Edits to a minibinder against a halobacterial PAS domain

The surface this binder covers is built mainly from β-strands, with helices and loops at its margins. It belongs to a PAS domain S-box protein from Halobacteria, and the sequence used may be just one domain of that protein.

Target sequence: MEMGDFSSVLLEHAREKLVVVDAAGTYVYVNEASTEIVGYEPSQLVGERAIEYVHPDDRTTVLEQFEAVIEATGSSATVRYRHAAADGGWVWLESRFTNPRTTRSRAVS

Starting binder, 67 residues: PPARPSFSEEEVARGLRAYRLIIAELRRFAERLGDREERRRLLDILRRPYLIIERPGTPPEEEAAER

Co-folded model of the target and the binder:
């Protein structure tokens, strides 16, 4: 895979914040749209726990939805929550959490 | 105010395509790291990654309606 293909994919999502997290909710990847939407550069977020950027009043709902998605491969959930803004305020986001099918059961099971 | 629909199939498909390319690229970089500890950490993190697609939304109408 060439870096040029990677750049093209990023341009397709120029208006949406695209995020990859691990099972603990730690940011693994954040695209450049983050800067325009919440004000944080991707490098400021990668390695941080995503829940720390969720408004305290929204954390329980977000965690419950994320946990449900973790437990079911191929599942997704949509949630609205407030993300911290770099300027000190909050930004309402609509987010779709997806547990993609990255590995299927082996045909021999 | 007009209702904002949930994520379309097209948006989800684009996100999943991006996800696959991102994970593949991150794994390729991890496999080339000279530092064995960093390589192991990154590959472990990439074991169960999850995709999140987000966009700016309007405040929920329920907050306005609770008066």
């Amino acid at each position: 895979m060439e870096m040029g293909d990677f750049s093209s994919v990023l341009l397709e999502h120029a208006r949406e914040k695209l995020v990859v997290v691990d099972a603990a909710g730690t940011y693994v990847y954040v695209n450049e749209a983050s800067t325009e939407i919440v004000g944080y550069e991707p490098s400021q977020l990668v390695g941080e726990r995503a829940i720390e950027y969720v408004h305290p009043d929204d954390r329980t709902t977000v965690l419950e939805q994320f946990e449900a998605v973790i437990e079911a491969t191929g599942s997704s959930a949509t949630v609205r929550y407030r993300h911290a803004a770099a300027d000190g305020g909050w930004v309402w986001l609509e987010s779709r959490f997806t547990n993609p099918r990255t590995t299927r059961s082996r045909a021999v099971s | 105010p007009p209702a904002r629909p949930s994520f379309s199939e097209e948006e989800v498909a684009r996100g999943l395509r991006a996800y696959r390319l991102i994970i593949a690229e991150l794994r390729r970089f991890a496999e080339r790291l000279g530092d064995r500890e960093e390589r192991r950490r990154l590959l472990d993190i990439l074991r169960r990654p999850y995709l999140i697609i987000e966009r700016p939304g309007t405040p929920p109408e329920e907050e306005a309606a609770e008066r």

The structures here are computed, and every verdict on binding is a prediction drawn from a modelled interface, with nothing measured.

In the starting model, binder residues 50 to 56 form a strand that hydrogen-bonds through its backbone to two target strands, K17 to V21 on one side and E94 to T98 on the other. The binder's first helix lies across the target's H13, E16, V20 and Y29, and the prolines beyond its strand rest against the target's W92. Each candidate is made from the current lead, initially this design, and compared with it. All edits are in the binder.

1. I22A/Y50L/I53V/R55K is likely to be detrimental to binding. The candidate has no reliable docked structure, so only the old contacts are available. Binder Y50 fills a broad site formed by the target's V21, D22, A23, F66, I70 and N99, while I22 meets target Y29, I53 meets target E16 and L18, and R55 forms a salt bridge with target E94. Every replacement is smaller, so lost packing is a plausible cause, though no single edit can be blamed.

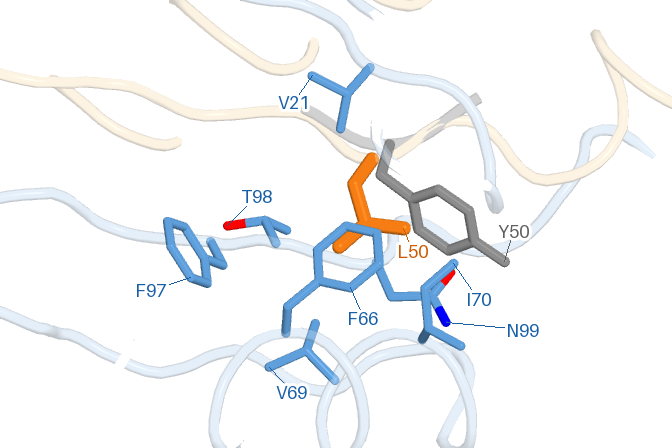
Y50L near target V21, F66, I70 and N99, with the old side chain in gray, the new one in orange and target residues in blue. Here and below, any dashes link polar atoms that lie close in one sampled model; only those that persist from model to model count as bonds in the text.

2. Given F7R/E9D/L42M/I53M, predicted binding drops sharply, and the binder cannot be placed with confidence. Binder E9 and L42 have no lasting target contact in the current lead, whereas F7 lies over the target's E94, S95 and R96. An arginine there would give up the ring and bring positive charge near target R96. Methionine also removes a β-branched side chain, well suited to strands, from position 53. Either could contribute.

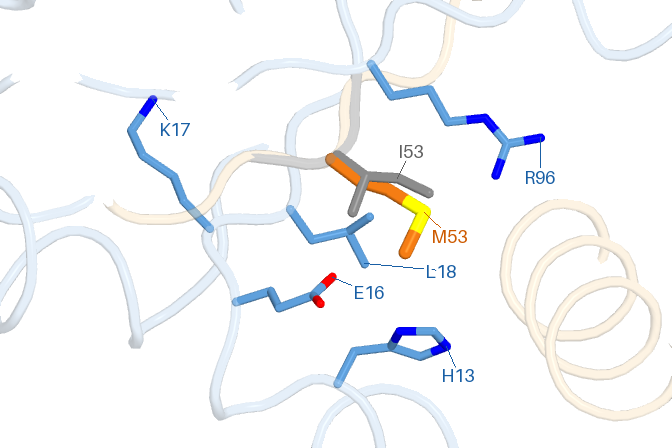
I53M beside target E16, K17, L18 and R96.

3. Binding with E54I is predicted to improve. The glutamate forms a salt bridge with target K17 and hydrogen bonds to target Y81 and S95. Isoleucine surrenders these, keeps the backbone bond to K17, and nestles among target K17, V19 and L93. Elsewhere, binder R4 gains a salt bridge to target E94, and binder Y50 loses its side-chain contact with target V21. I infer that this site prefers a nonpolar group, since the polar bonds may not repay the cost of stripping water from a carboxylate. This candidate becomes the current lead.

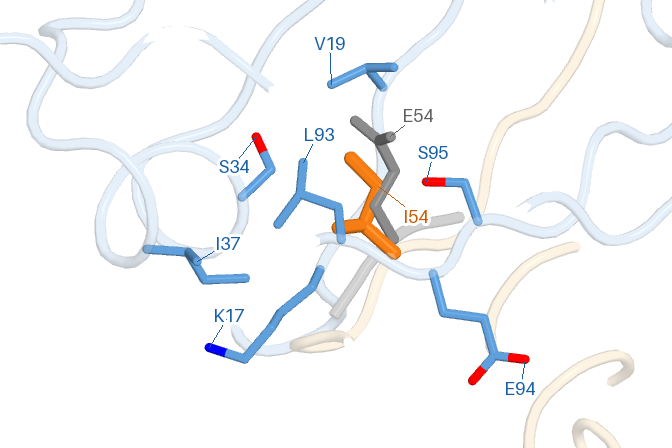
E54I among target K17, V19, L93 and S95.

4. After A18D/L21M/L26F/R48Q, the predicted affinity is much lower, with no dependable model of the complex. In the current lead, binder A18 and L21 both touch target H13, L21 also reaches target V9, L26 meets target Y29, and R48 sits near the like-charged target R101. Adding charge and bulk along the helix face may disturb its fit, but the contacts do not single out a culprit.

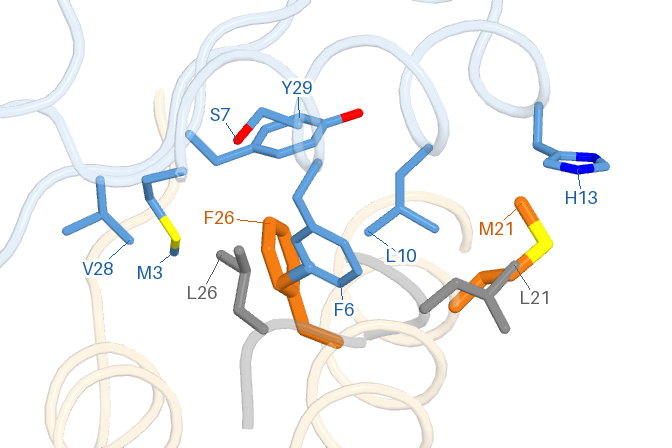
L26F and L21M near target F6, L10, H13 and Y29.

5. As for F7V/L16K/P60Y, the binder is expected to end up binding far worse, and its position is uncertain. Valine can cover less of the target's T78, E94, S95 and R96 than binder F7 does. Lysine puts a charge where binder L16 grazes target T98 and P100, and tyrosine replaces the rigid proline against target W92. Any of these might be costly.

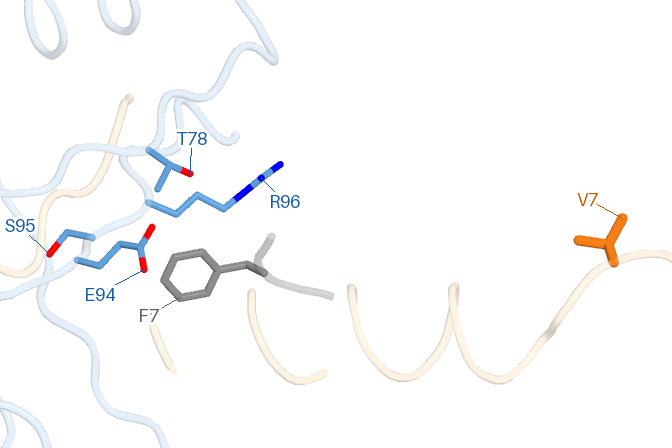
F7V, laid onto the earlier design's pose, with target T78, E94, S95 and R96.

6. F7R/L51T/I54A/E63D is likely to be very detrimental to binding, and again no trustworthy pose emerges. Binder E63 has no settled target partner, but the other edits all strip nonpolar surface from the interface: the ring of F7, the leucine against target L18, and the isoleucine against target V19 and L93. Their combined loss is the natural suspect.

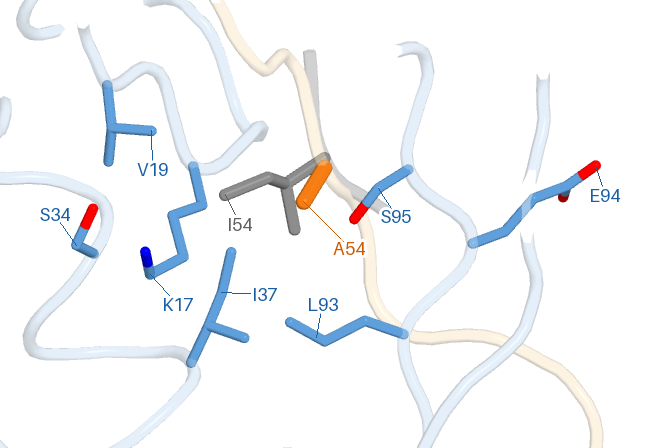
I54A facing target K17, V19 and L93.

7. Given Y19F/R48N/Y50F, modelled binding rises. Binder F19 keeps the tyrosine's contacts with target V20 and P100. Binder F50 keeps the backbone bond to target V21 and stays against target D22, A23, I70 and N99, although F66 drops out of contact in this model. Binder N48 only brushes the target and no longer sets a positive charge beside its R101. Relief of that repulsion and easier burial of rings without hydroxyls are both reasonable explanations, which this candidate cannot separate. All three edits pass into the current lead.

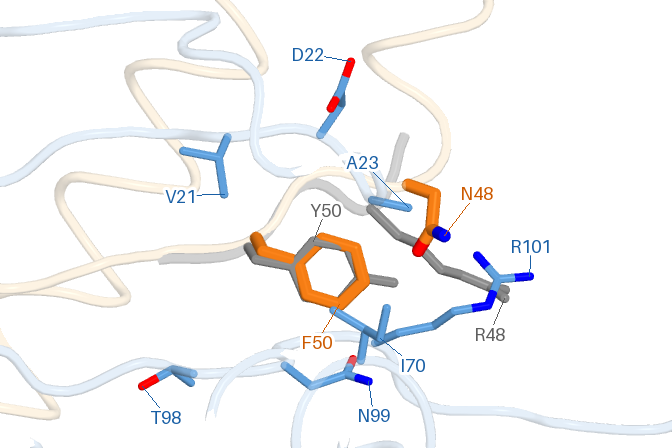
Y50F and R48N near target V21, D22, A23, I70, N99 and R101.

8. Binding with E11K/G15A/L26P/P49A is predicted to worsen greatly. The new contacts look attractive: binder K11 meets target E16 without the former charge repulsion, A15 touches target L18, and A49 gains a hydrogen bond with target R101. However, P26 loses the leucine's light contact with target V28 and Y29, binder I22 leaves Y29, and binder I54 eases away from target K17. Proline within a helix breaks its backbone hydrogen bonding, so I suspect L26P, though it is not tested alone.

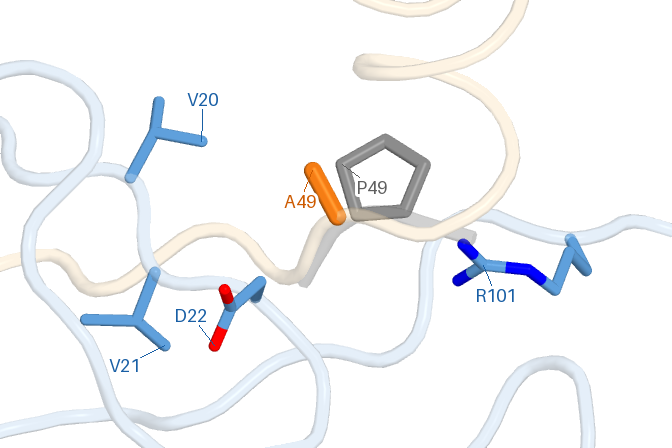
P49A beside target V20, V21, D22 and R101.

9. After R17K/F19L/F50W/R55Y, the computed affinity is far lower, and the docking is too uncertain to interpret. Binder R17 only skims target H13 in the current lead, but the other positions are well engaged. Leucine removes the ring over target V20 and P100, tryptophan may crowd the site by target A23 and I70, and tyrosine cannot reproduce the salt bridge to target E94.

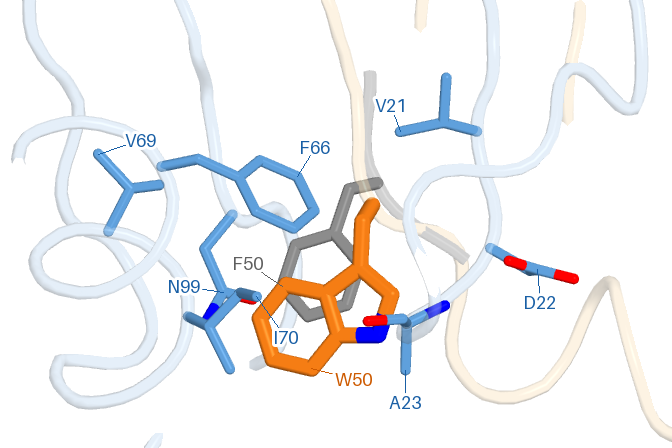
F50W near target A23, F66, I70 and N99.

10. As for P56R, the binder is predicted to bind about as well as before. Arginine, at the end of the binder's strand, leans on target I37 as the proline does, presumably through its aliphatic stem, and finds no salt bridge. The position appears to accept either side chain. The current lead is unchanged.

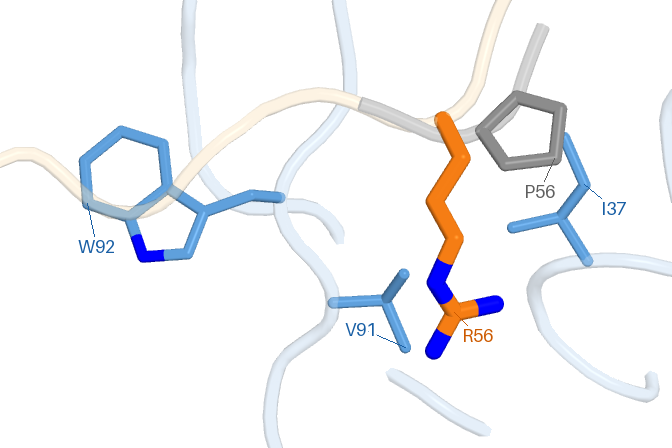
P56R with target I37, V91 and W92.

11. R4Q/S6P/P49A/P56R is likely to be beneficial for binding. Binder Q4 settles against target E94, where R4 has no persistent contact in the current lead. P6 gives up the serine's faint touch on target T78, A49 stays at the fringe of target V20, V21 and P100, and R56 remains on target I37. These small shifts do little to explain the gain. P56R is roughly neutral alone, which points toward the other edits or the combination, perhaps through a stiffer N-terminal loop. This becomes the current lead, with all four edits.

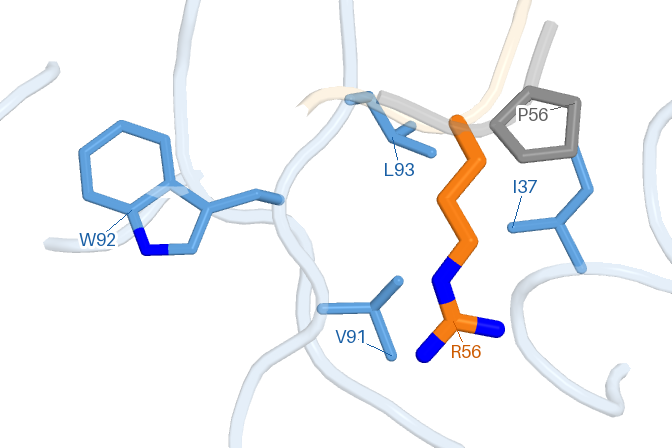
P56R with target I37, V91, W92 and L93.

12. Given F50R/I54A/P59Q, predicted binding drops steeply. Both strand positions keep their backbone bonds, and binder Q59 still touches target W92. R50 gains a hydrogen bond to the backbone of target I70 but abandons target D22, A23 and F66, all contacted by the ring in the current lead. A54 touches target K17 and S95 but no longer reaches V19 or L93. Strand pairing apparently cannot make up for emptying these largely nonpolar sites.

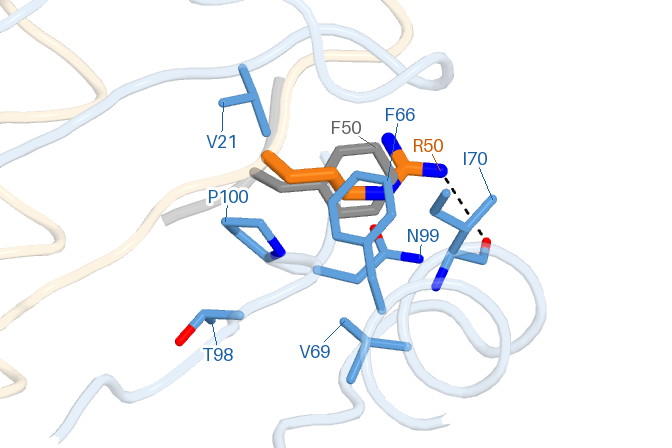
F50R near target V21, F66, I70 and N99.

13. Binding with L26Y is predicted to hold. The leucine only grazes target V28 and Y29, whereas tyrosine makes fuller contact with both and reaches target F6. That extra contact brings no clear benefit, suggesting that this edge of the interface has room for a ring but little need of one. The current lead keeps L26.

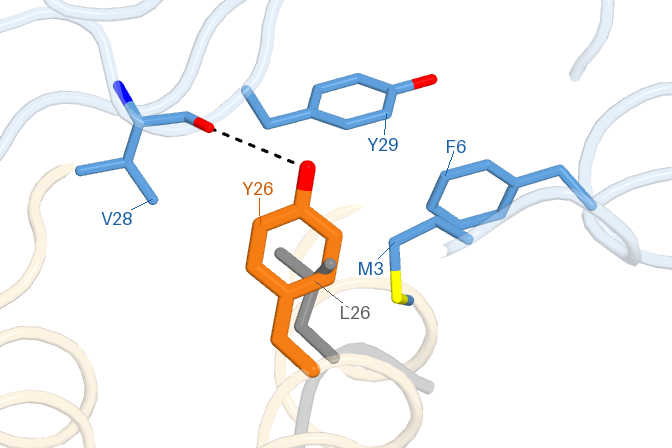
L26Y beside target F6, V28 and Y29.

14. After A18K/F19Q/I52L/I54V, the expected affinity is much lower. The binder shifts on the target, although L52 still meets target V19, V21 and F97, and V54 still meets target V19 and L93. The larger changes are on the helix. Binder K18 trades target H13 for a salt bridge with target E16, while binder R14 loses its own bridge to E16. Q19 leaves target V20 and P100 to hydrogen-bond with target T98, and binder I22 loses target Y29. The new polar bonds seem a poor exchange for the helix's nonpolar seating, though the strand edits may also cost something.

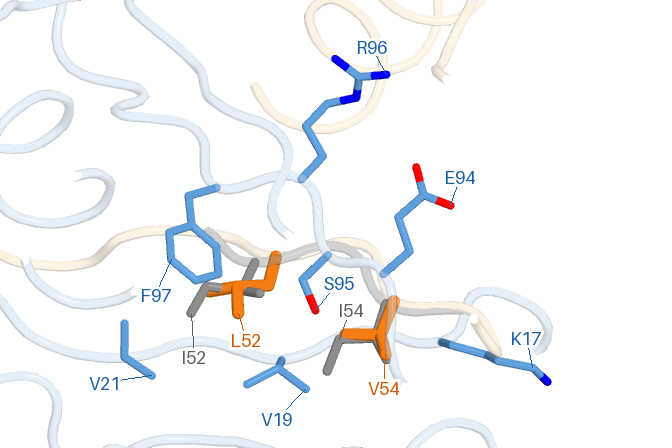
I52L and I54V against target K17, V19, V21 and F97.

15. As for F7V/L16H/R32N/R55K, the binder is predicted to end up binding worse. V7 loses the ring's whole footprint on target T78, E94, S95 and R96. K55 retains the backbone bond to target E94 but neither the salt bridge nor the side-chain packing, so keeping the charge is not enough here. Binder H16 only brushes target T98, and position 32 stays off the interface. The losses at 7 and 55 are the likeliest causes.

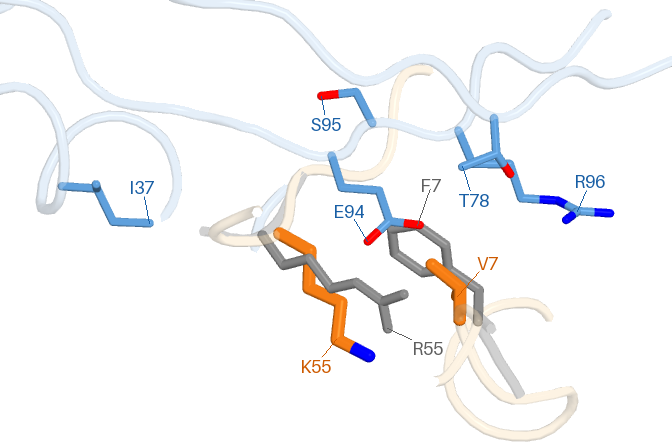
R55K and F7V near target T78, E94, S95 and R96.

16. L46V/R47H/I53V/R55F is likely to be strongly detrimental to binding, and the modelled placement is unreliable. In the current lead, binder L46 and R47 make only glancing contact with target V28 and R101 respectively, and I53 binds target R96 through its backbone. The clearest chemical loss is at 55, where phenylalanine cannot pair with the charge of target E94, but the other edits may share responsibility.

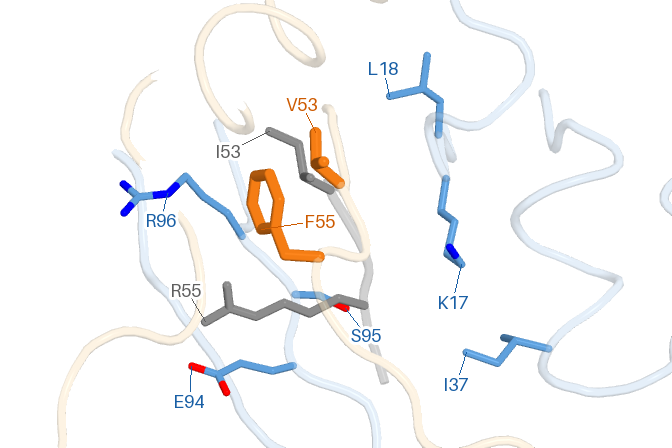
I53V and R55F near target L18, E94 and R96.

17. Given I22F, predicted binding drops. Isoleucine fits against target L18 and Y29. The ring keeps Y29 and reaches target L10 and V20, but lets go of L18, while binder I54 picks up target S34. The contacts alone do not account for the loss. Since this is a single edit, I infer that the compact branched shape suits this spot better than a flat ring. The current lead keeps I22.

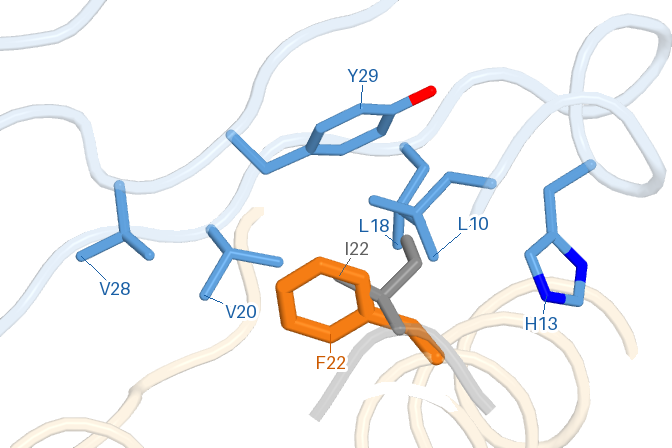
I22F among target L10, L18, V20 and Y29.

The best design overall is candidate 11, which carries R4Q/S6P/Y19F/R48N/P49A/Y50F/E54I/P56R. It is predicted to bind far better than the starting design, and its interface is modelled with confidence.

Final binder: PPAQPPFSEEEVARGLRAFRLIIAELRRFAERLGDREERRRLLDILRNAFLIIIRRGTPPEEEAAER

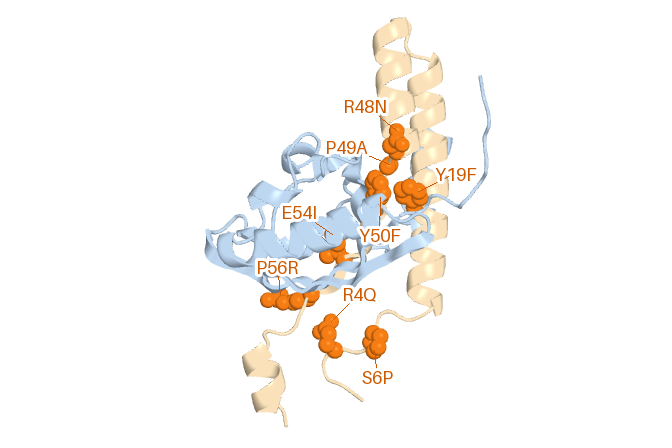
The whole final complex, with the target in pale blue, the binder in pale orange and side chains that differ from the start as orange spheres.

For this target, the predictions favor a binder strand that pairs with both target strands and fills the neighbouring sites with nonpolar side chains. The firmest evidence is for isoleucine over glutamate at binder position 54, against target V19 and L93. The favored design also has phenylalanine at 50 by target A23, F66 and I70, leucine at 51 on target L18, and isoleucine at 52 on target V19, V21 and F97. Arginine at 55 supplies a salt bridge to target E94.

Around that strand, the predictions favor rings at binder positions 7 and 19, covering target E94 to R96 and target V20 and P100 respectively, and isoleucine over phenylalanine at 22. Binder R14 pairs with target E16, and a neutral residue at 48 avoids repelling target R101. Positions 26 and 56 tolerate some variation with little predicted change.

What the predictions disfavor is shrinking or charging the nonpolar anchors, replacing R55, and putting proline within the first helix. Those warnings come from combined edits, so they are less certain for any one position than the single-edit results at 22 and 54.